# Designing a minibinder for a ribosome hibernation promoting factor

The target was the ribosome hibernation promoting factor from Phycisphaerae.

Target sequence: MQINISTKHTELTPTIEEYALKKANRLTRYFDRTESIELILDKTKNSHEIEIIVTIEHSDPIIARAESTDLYACIDLCIDRATRQLTDHKSKLRDSKHNPPMGGSKP

Starting binder sequence: SELERLKASYLRALRMYKSQIFQYSDDPRIRELVSRALSRVERSNASLEELRRVARRFGRIYRRVRREAEAAAAQ

Backbone model:
Amino acid sequence: MQINISTKHTELTPTIEEYALKKANRLTRYFDRTESIELILDKTKNSHEIEIIVTIEHSDPIIARAESTDLYACIDLCIDRATRQLTDHKSKLRDSKHNPPMGGSKP
Amino acid sequence: SELERLKASYLRALRMYKSQIFQYSDDPRIRELVSRALSRVERSNASLEELRRVARRFGRIYRRVRREAEAAAAQ
């Protein structure tokens, strides 16, 4: 499991980096099929933009984005959106496991 | 466009897999194969379907090299 933070046109303080890593690490505890997580932080003139990409075993990547003038709020929003997508994905996997396919496969 | 943003996100996912593969394998043949495949889709106007296919391939390579490295460390 690997969690990375990349930056464009901005730098992170150690405090913000630690906050973002802590929030992202919670995602891995909820979803054990996660293979990697990357947060990509960018700043325009007045706005922070964050994209999170989560690679998952046997699935297409989960991609979430957020924008805010407040960096901490942007991190929280992006993580929340990723969490919702992972929760939805986990629910679909649980339903598939509960009702296994009759010899068919799922993408 | 939304399609171009999604393709860029998939290219990022491929780079994430490449980084993990390199972390678990020093095999120059595997490293070159992964690097060449990534460079090819980065320079072409690869379809989303092709990017998904390459991502699935990189995922399989990642899981193989991870498993092999973990097995070697257990000896």
């Amino acid at each position: 499991m690997q969690i990375n933070i990349s930056t464009k046109h901005t730098e992170l303080t150690p405090t913000i980096e630690e906050y973002a890593l802590k929030k992202a690490n919670r995602l891995t505890r909820y979803f054990d099929r996660t293979e990697s997580i990357e947060l990509i932080l960018d700043k325009t003139k007045n706005s922070h933009e964050i994209e999170i990409i989560v690679t998952i075993e046997h699935s297409d990547p989960i991609i979430a984005r957020a924008e805010s003038t407040d960096l901490y709020a942007c991190i929280d929003l992006c993580i929340d959106r990723a969490t919702r997508q992972l929760t939805d994905h986990k629910s679909k996997l649980r339903d598939s496991k509960h009702n296994p396919p009759m010899g068919g496969s799922k993408p | 466009s939304e399609l171009e943003r999604l393709k860029a996100s998939y290219l990022r996912a491929l780079r994430m897999y490449k980084s993990q593969i390199f972390q678990y394998s020093d095999d120059p043949r595997i490293r070159e194969l992964v690097s060449r495949a990534l460079s090819r889709v980065e320079r072409s106007n690869a379809s989303l379907e092709e990017l998904r296919r390459v991502a699935r391939r990189f995922g399989r390579i990642y899981r193989r090299v991870r498993r092999e490295a973990e097995a070697a460390a257990a000896q």

All structures and binding outcomes described here were computed rather than measured.

## Helices 1 and 3 against the target's strands

The first mutant changed serine 9 to proline in the binder's helix 1. Ser9 had hydrogen-bonded to the target's Glu51 and Arg65 and rested against its Ile63. The mutant ranked far worse than the starting design, which stayed the baseline, and no reliable complex emerged. Proline lacks a hydroxyl and interrupts a helix's backbone hydrogen bonds, and either could have been responsible.

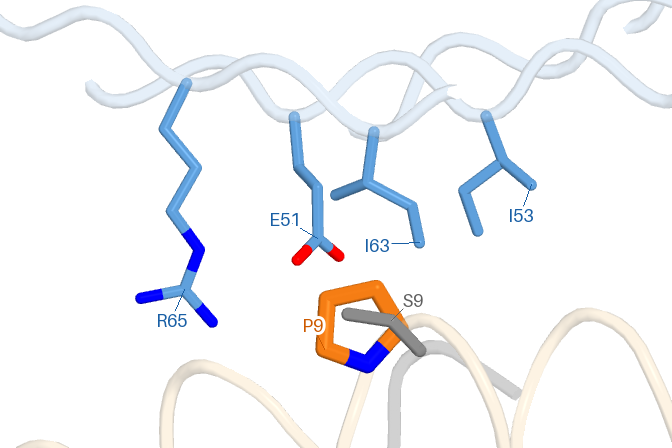
Serine 9 to proline near the target's Glu51, Ile63 and Arg65, with the old side chain gray, the new one orange and target residues blue. In every panel, a dashed line is a polar contact in that particular model; only those that persist from model to model count as bonds in the text.

In helix 3, arginine 63 to lysine altered a residue that formed a salt bridge with the target's Glu35 and touched its Glu57. This mutant was predicted to bind far worse, and its position on the target was uncertain. Lysine keeps the charge, so arginine's longer reach or broad guanidinium group may have mattered.

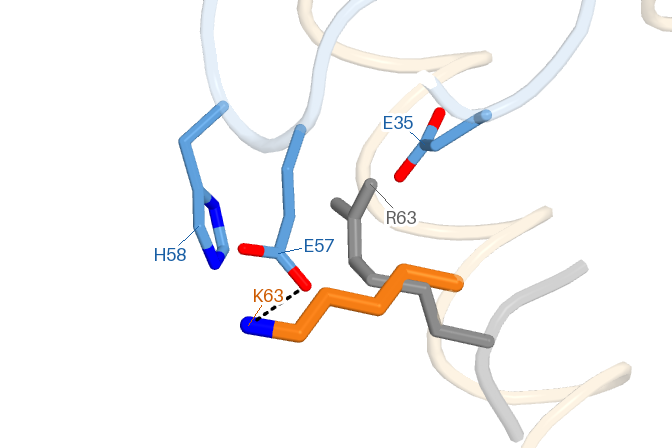
Arginine 63 to lysine near the target's Glu35, Glu57 and His58.

Alanine 13 to glutamate was then paired with arginine 63 to methionine. Ala13 had only grazed the target's Ile53, Thr55 and Pro61, while Arg63 bridged to its Glu35. The pair was far inferior by the score and could not be placed reliably. A charge beside a largely nonpolar patch could have hurt, as could the missing arginine.

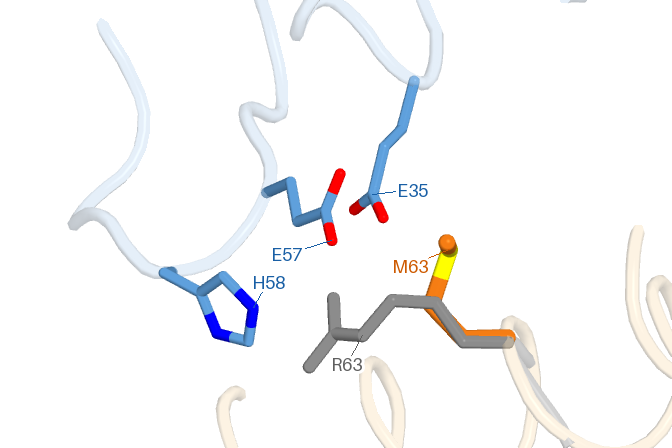
Arginine 63 to methionine, overlaid on the earlier design's pose, near the target's Glu35, Glu57 and His58.

Another mutant combined tyrosine 17 to arginine with glutamine 20 to leucine. Tyr17 had hydrogen-bonded to the target's Glu35 and leaned on its Thr55, and Gln20 had bonded to the Glu35 backbone. The modelled interface improved, and this became the baseline. Arg17 formed a salt bridge with the target's Glu35, kept the Thr55 contact and hydrogen-bonded to the backbone of Ile56 and Ser59, while Leu20 lay against Glu35. The binder's Arg63 gave up Glu35 and met the target's His58, its Arg66 paired with the target's Glu57, and its Met16 reached the target's Thr55. Arginine plausibly suited the carboxylate and backbone oxygens nearby, though the edits shared the credit.

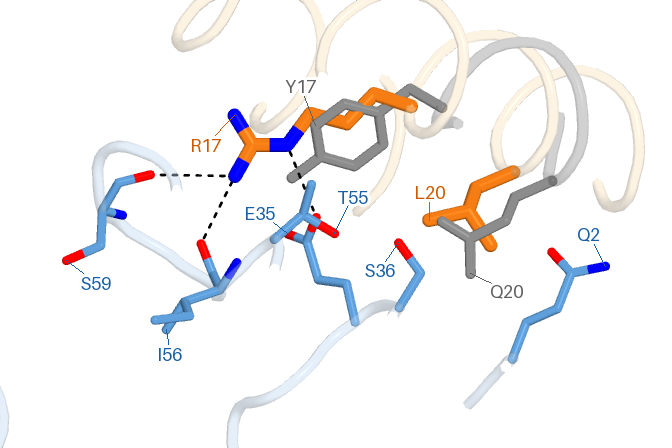
Tyrosine 17 to arginine and glutamine 20 to leucine near the target's Gln2, Glu35, Thr55, Ile56 and Ser59.

Arginine 5 to glutamine came with arginine 17 to serine. Arg5 had lain against the target's Arg65, despite their like charges, and bonded to it through the backbone; Arg17 held the contacts just described. The mutant ranked far worse, with no dependable binding position. Serine was probably too short to replace Arg17, but the edit at position 5 may also have contributed.

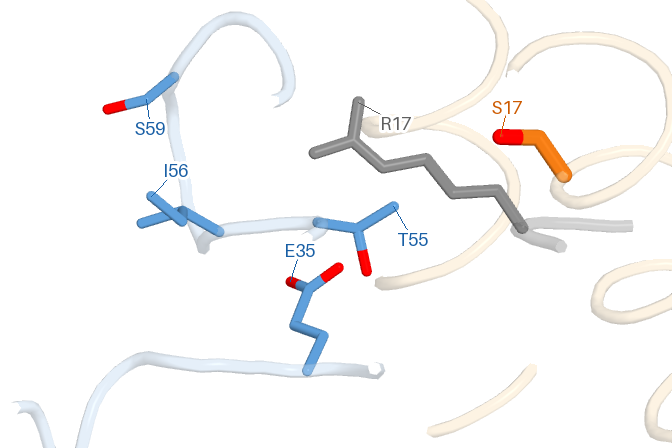
Arginine 17 to serine near the target's Glu35, Thr55, Ile56 and Ser59.

## The middle of helix 1

Methionine 16 to tyrosine was tried alongside alanine 71 to glutamate. Met16 had nestled among the target's Ser36, Ile37, Glu38, Ile53 and Thr55, whereas Ala71 had no lasting target contact. Predicted binding was far worse, and no trustworthy complex formed. The rigid ring in place of a flexible chain was the likelier cause, although this pair could not establish that.

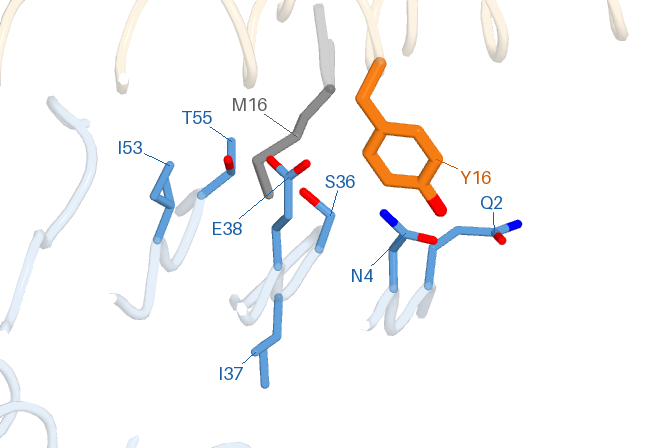
Methionine 16 to tyrosine near the target's Ser36, Ile37, Glu38, Ile53 and Thr55.

Leucine 14 to isoleucine changed a residue with no consistent contact with the target. The mutant was superior by the score and became the baseline. Ile14 made no consistent contact either, so the contacts did not explain the gain.

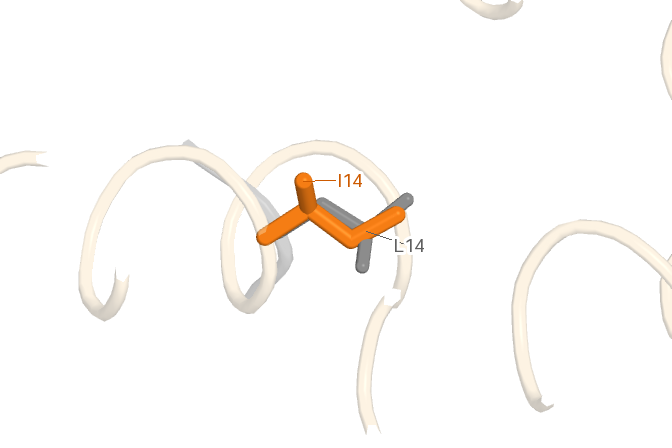
Leucine 14 to isoleucine, with no target residue close enough to be drawn.

Methionine 16 to histidine returned to the side chain lying between the target's Ser36–Glu38 stretch and its Ile53 and Thr55. The mutant ranked far worse and had no well-defined placement. A stiff, polar ring probably could not follow this surface as methionine did.

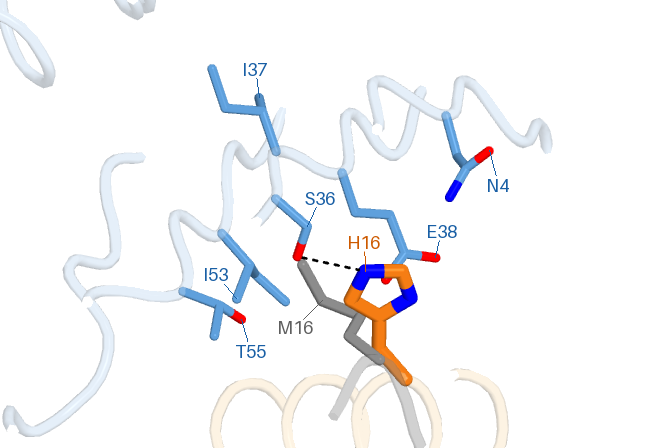
Methionine 16 to histidine near the target's Ser36, Ile37, Glu38, Ile53 and Thr55.

## The target's Glu57–Pro61 loop and neighboring strands

Glutamine 23 to asparagine was combined with arginine 56 to phenylalanine. Gln23 had hydrogen-bonded to the target's Gln2, and Arg56 had formed a salt bridge with its Asp60. The ranking hardly moved, so the baseline stood. Asn23 kept the hydrogen bond, and Phe56 lay along the target's His58, Ser59 and Asp60. The binder's Tyr10 gained a hydrogen bond to that aspartate, while its Glu2 lost a salt bridge to the target's Arg65. Gains and losses may have cancelled.

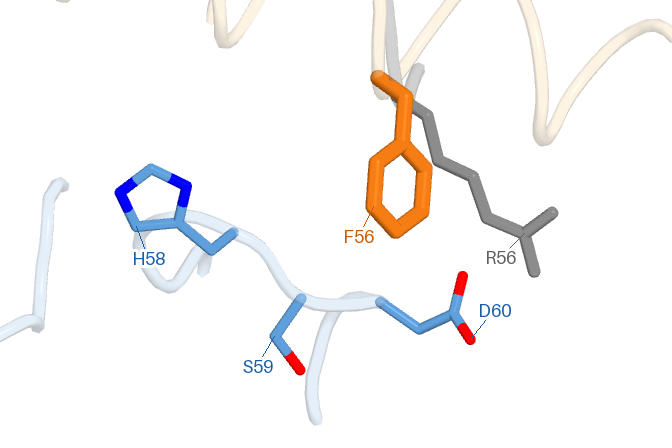
Arginine 56 to phenylalanine near the target's His58, Ser59 and Asp60.

Alanine 55 to tyrosine enlarged a helix 3 residue that had no regular contact with the target. The mutant was predicted to bind better and was carried forward as the baseline. Tyr55 settled against the target's Thr55, Asp60 and Pro61. The ring probably filled empty space, outweighing the loss of the binder's Glu2 salt bridge and of Arg17's contacts with the target's Thr55 and Ser59.

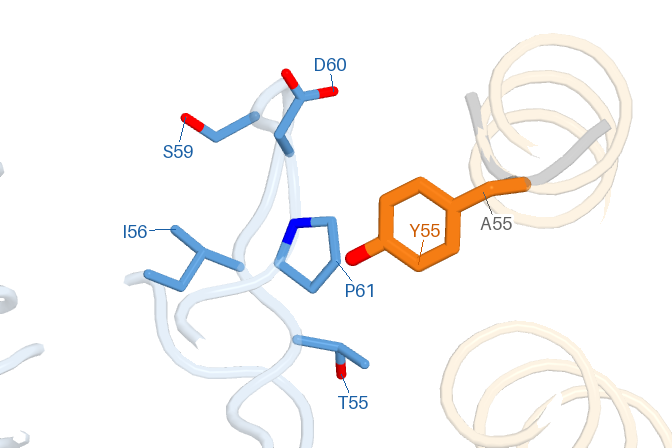
Alanine 55 to tyrosine near the target's Thr55, Asp60 and Pro61.

Arginine 17 to leucine replaced the side chain that paired with the target's Glu35 and bonded to its Ile56 backbone. The modelled interface deteriorated sharply. Leu17 only brushed the target's Glu35 and Thr55. The binder's Arg63 and Arg56 regained salt bridges to the target's Glu35 and Asp60, respectively, but did not compensate. This single edit suggested that position 17 needed a long side chain able to donate hydrogen bonds.

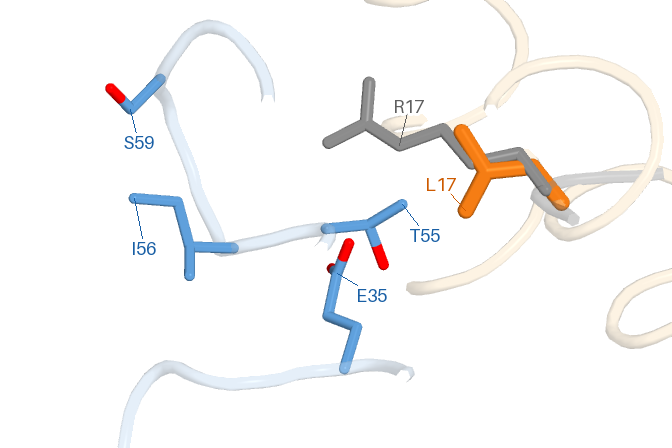
Arginine 17 to leucine near the target's Glu35, Thr55, Ile56 and Ser59.

Leucine 20 to valine went in with glutamine 23 to tyrosine. Leu20 had touched the target's Gln2, Glu35 and Ser36, while Gln23 by now only skimmed Gln2. The mutant was about level by the score and was not kept. Val20 retained just the Gln2 contact, and Tyr23 scarcely reached that residue. This end of the helix appeared tolerant of changes in size.

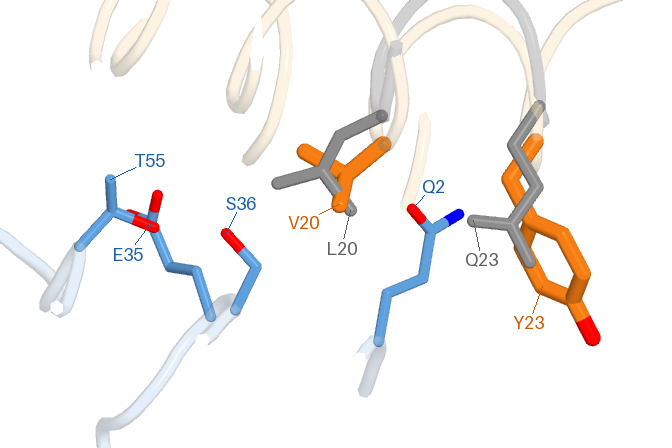
Leucine 20 to valine and glutamine 23 to tyrosine near the target's Gln2, Glu35 and Ser36.

Tyrosine 10 to phenylalanine removed the hydroxyl from a ring resting on the target's Pro61. Predicted binding was essentially unchanged, and the baseline stayed. Phe10 touched the target's Pro61 and Asp60, suggesting that the ring mattered more than its hydroxyl.

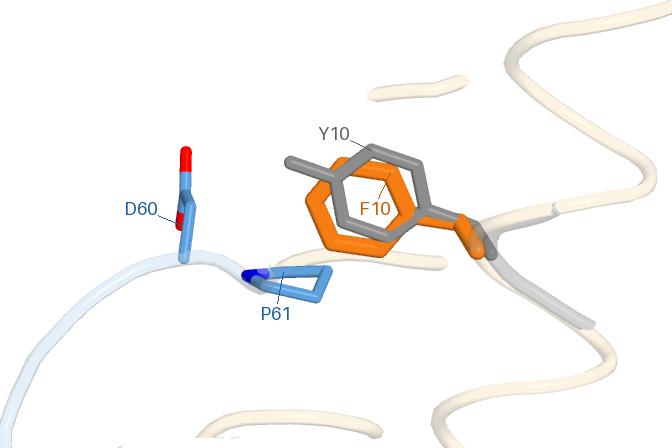
Tyrosine 10 to phenylalanine near the target's Asp60 and Pro61.

Tyrosine 55 to arginine exchanged the ring lying on the target's Thr55, Asp60 and Pro61 for a charged chain. This ranked far worse, and the complex could not be modelled reliably. Despite the nearby aspartate, the site seemed to favor a broad, uncharged surface.

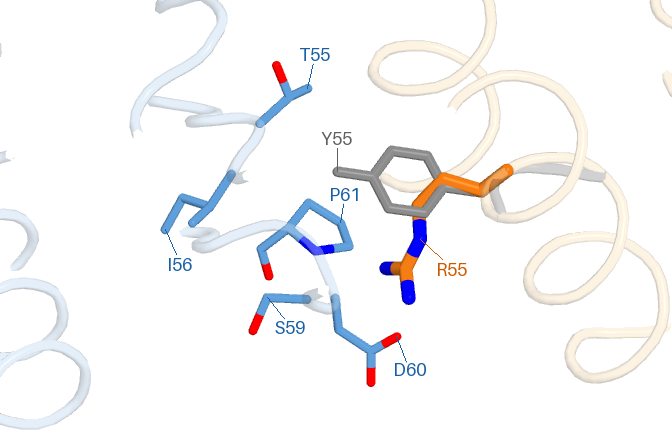
Tyrosine 55 to arginine, overlaid on the earlier design's pose, near the target's Thr55, Asp60 and Pro61.

## The Glu35–Ile40 strand and the loop beside it

Tyrosine 62 to phenylalanine altered a helix 3 ring in contact with the target's Glu35. It ranked about even with the baseline, which was retained. Phe62 made the same contact, so the hydroxyl appeared dispensable.

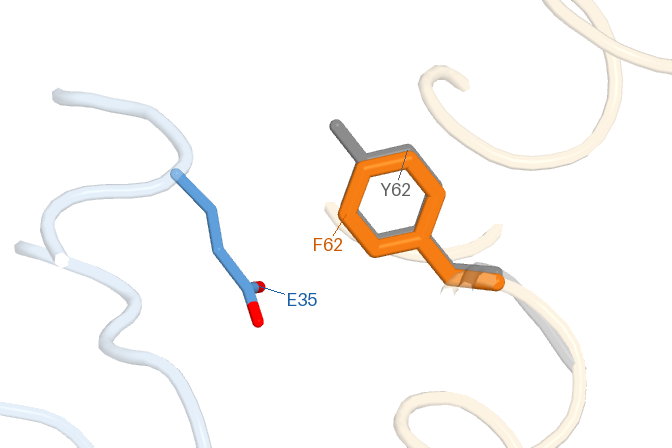
Tyrosine 62 to phenylalanine near the target's Glu35.

Methionine 16 to tyrosine was then tested alone, with Met16 still touching the target's Ser36, Ile37, Glu38, Ile53 and Thr55. The mutant was far inferior by the score. Tyr16 reached only Ser36, and the binder's Arg12, Ala13 and Leu20 lost close contact with the target's Glu38, Pro61 and Glu35, respectively. The ring probably held the helix away from the strands, consistent with both earlier mutants at this position.

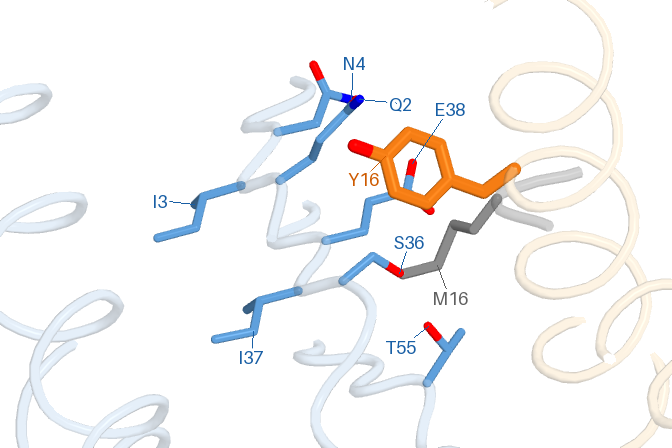
Methionine 16 to tyrosine near the target's Ser36, Ile37, Glu38 and Thr55.

Arginine 12 to glutamine accompanied leucine 20 to isoleucine. Arg12 had formed a salt bridge with the target's Glu38 and touched its Ile40 and Ile53, close to the like-charged Lys8. Leu20 had met the target's Gln2, Glu35 and Ser36. The modelled interface held steady, and neither edit was adopted. Gln12 hydrogen-bonded to Glu38 and still touched Ile53, while Ile20 kept Gln2 and Glu35. Relief from repulsion may have offset the lost salt bridge.

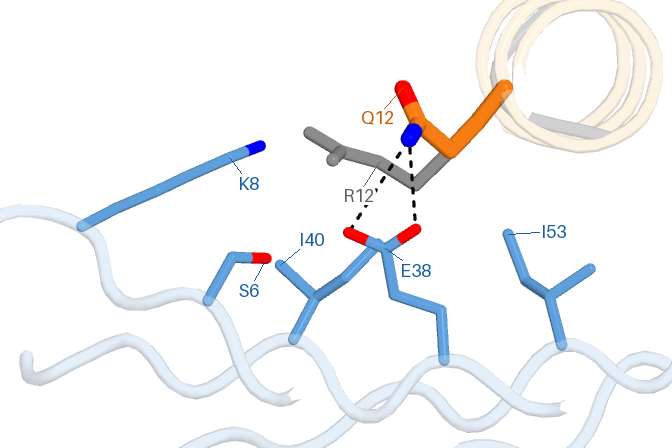
Arginine 12 to glutamine near the target's Lys8, Glu38, Ile40 and Ile53.

Tyrosine 10 to glutamate put an acid in place of the ring on the target's Pro61. The mutant was predicted to bind far worse, with no credible placement. Unlike phenylalanine, glutamate offered the proline no flat face, and the target's Asp60 may have repelled it.

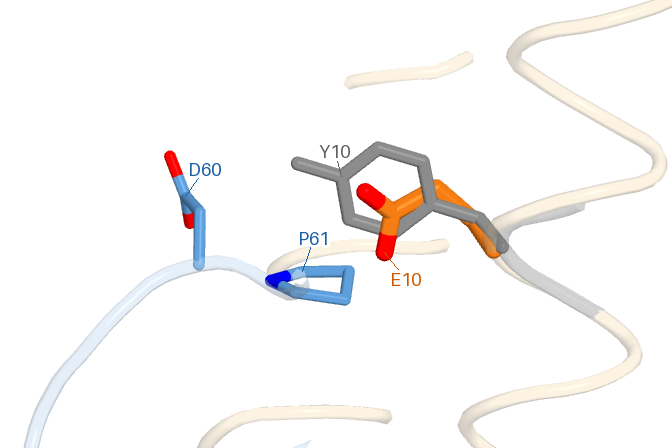
Tyrosine 10 to glutamate, overlaid on the earlier design's pose, near the target's Asp60 and Pro61.

Arginine 66 to asparagine changed the residue that formed a salt bridge with the target's Glu57. The ranking stayed about the same, as did the baseline. Asn66 made no lasting target contact, which suggested that the bridge had contributed little.

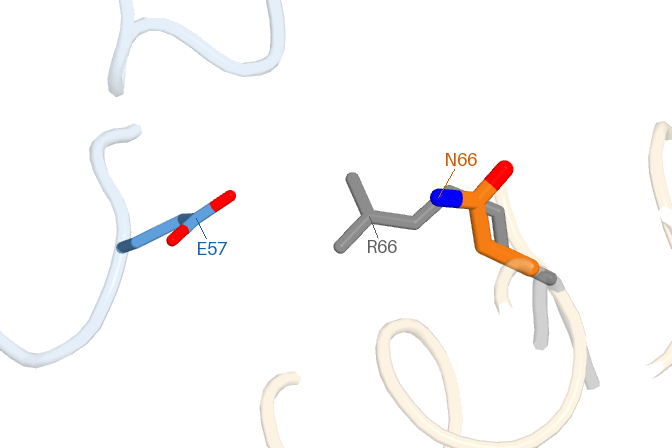
Arginine 66 to asparagine near the target's Glu57.

## What the target wants from a binder

The best design carried four edits: leucine 14 to isoleucine, tyrosine 17 to arginine, glutamine 20 to leucine and alanine 55 to tyrosine. It ranked far better than the start, and its interface was predicted with confidence.

Final binder sequence: SELERLKASYLRAIRMRKSLIFQYSDDPRIRELVSRALSRVERSNASLEELRRVYRRFGRIYRRVRREAEAAAAQ

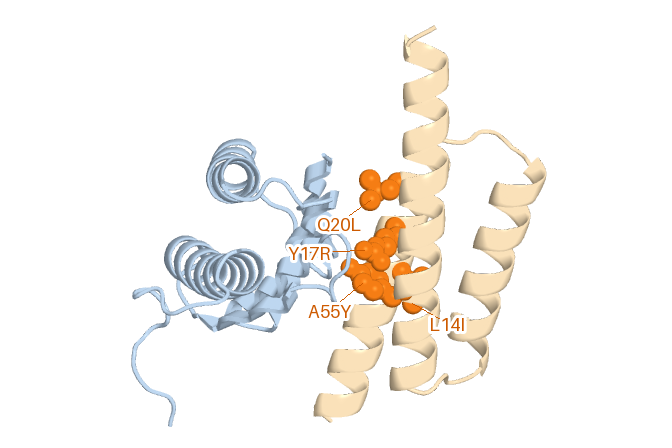
The whole final complex, with the target pale blue, the binder pale orange and the side chains that differ from the start as orange spheres.

The predictions favored a helix lying closely along the target's strands. At binder position 16 they favored flexible, nonpolar methionine, and at 17 an arginine reaching the target's Glu35 and Ile56 backbone. Aromatic rings suited binder positions 10 and 55, both against the target's Pro61. Serine at 9 supplied hydrogen bonds to the target's Glu51 and Arg65. Arginine was preferred at binder position 63, at least in the starting design, and isoleucine at 14, for reasons the contacts did not reveal.

There was more freedom at binder positions 12, 20, 23, 56 and 66, and the hydroxyls at 10 and 62 were optional. The changes to avoid, according to the predictions, were proline at 9, glutamate at 10, rings at 16, shorter side chains such as leucine at 17, arginine at 55 and lysine at 63.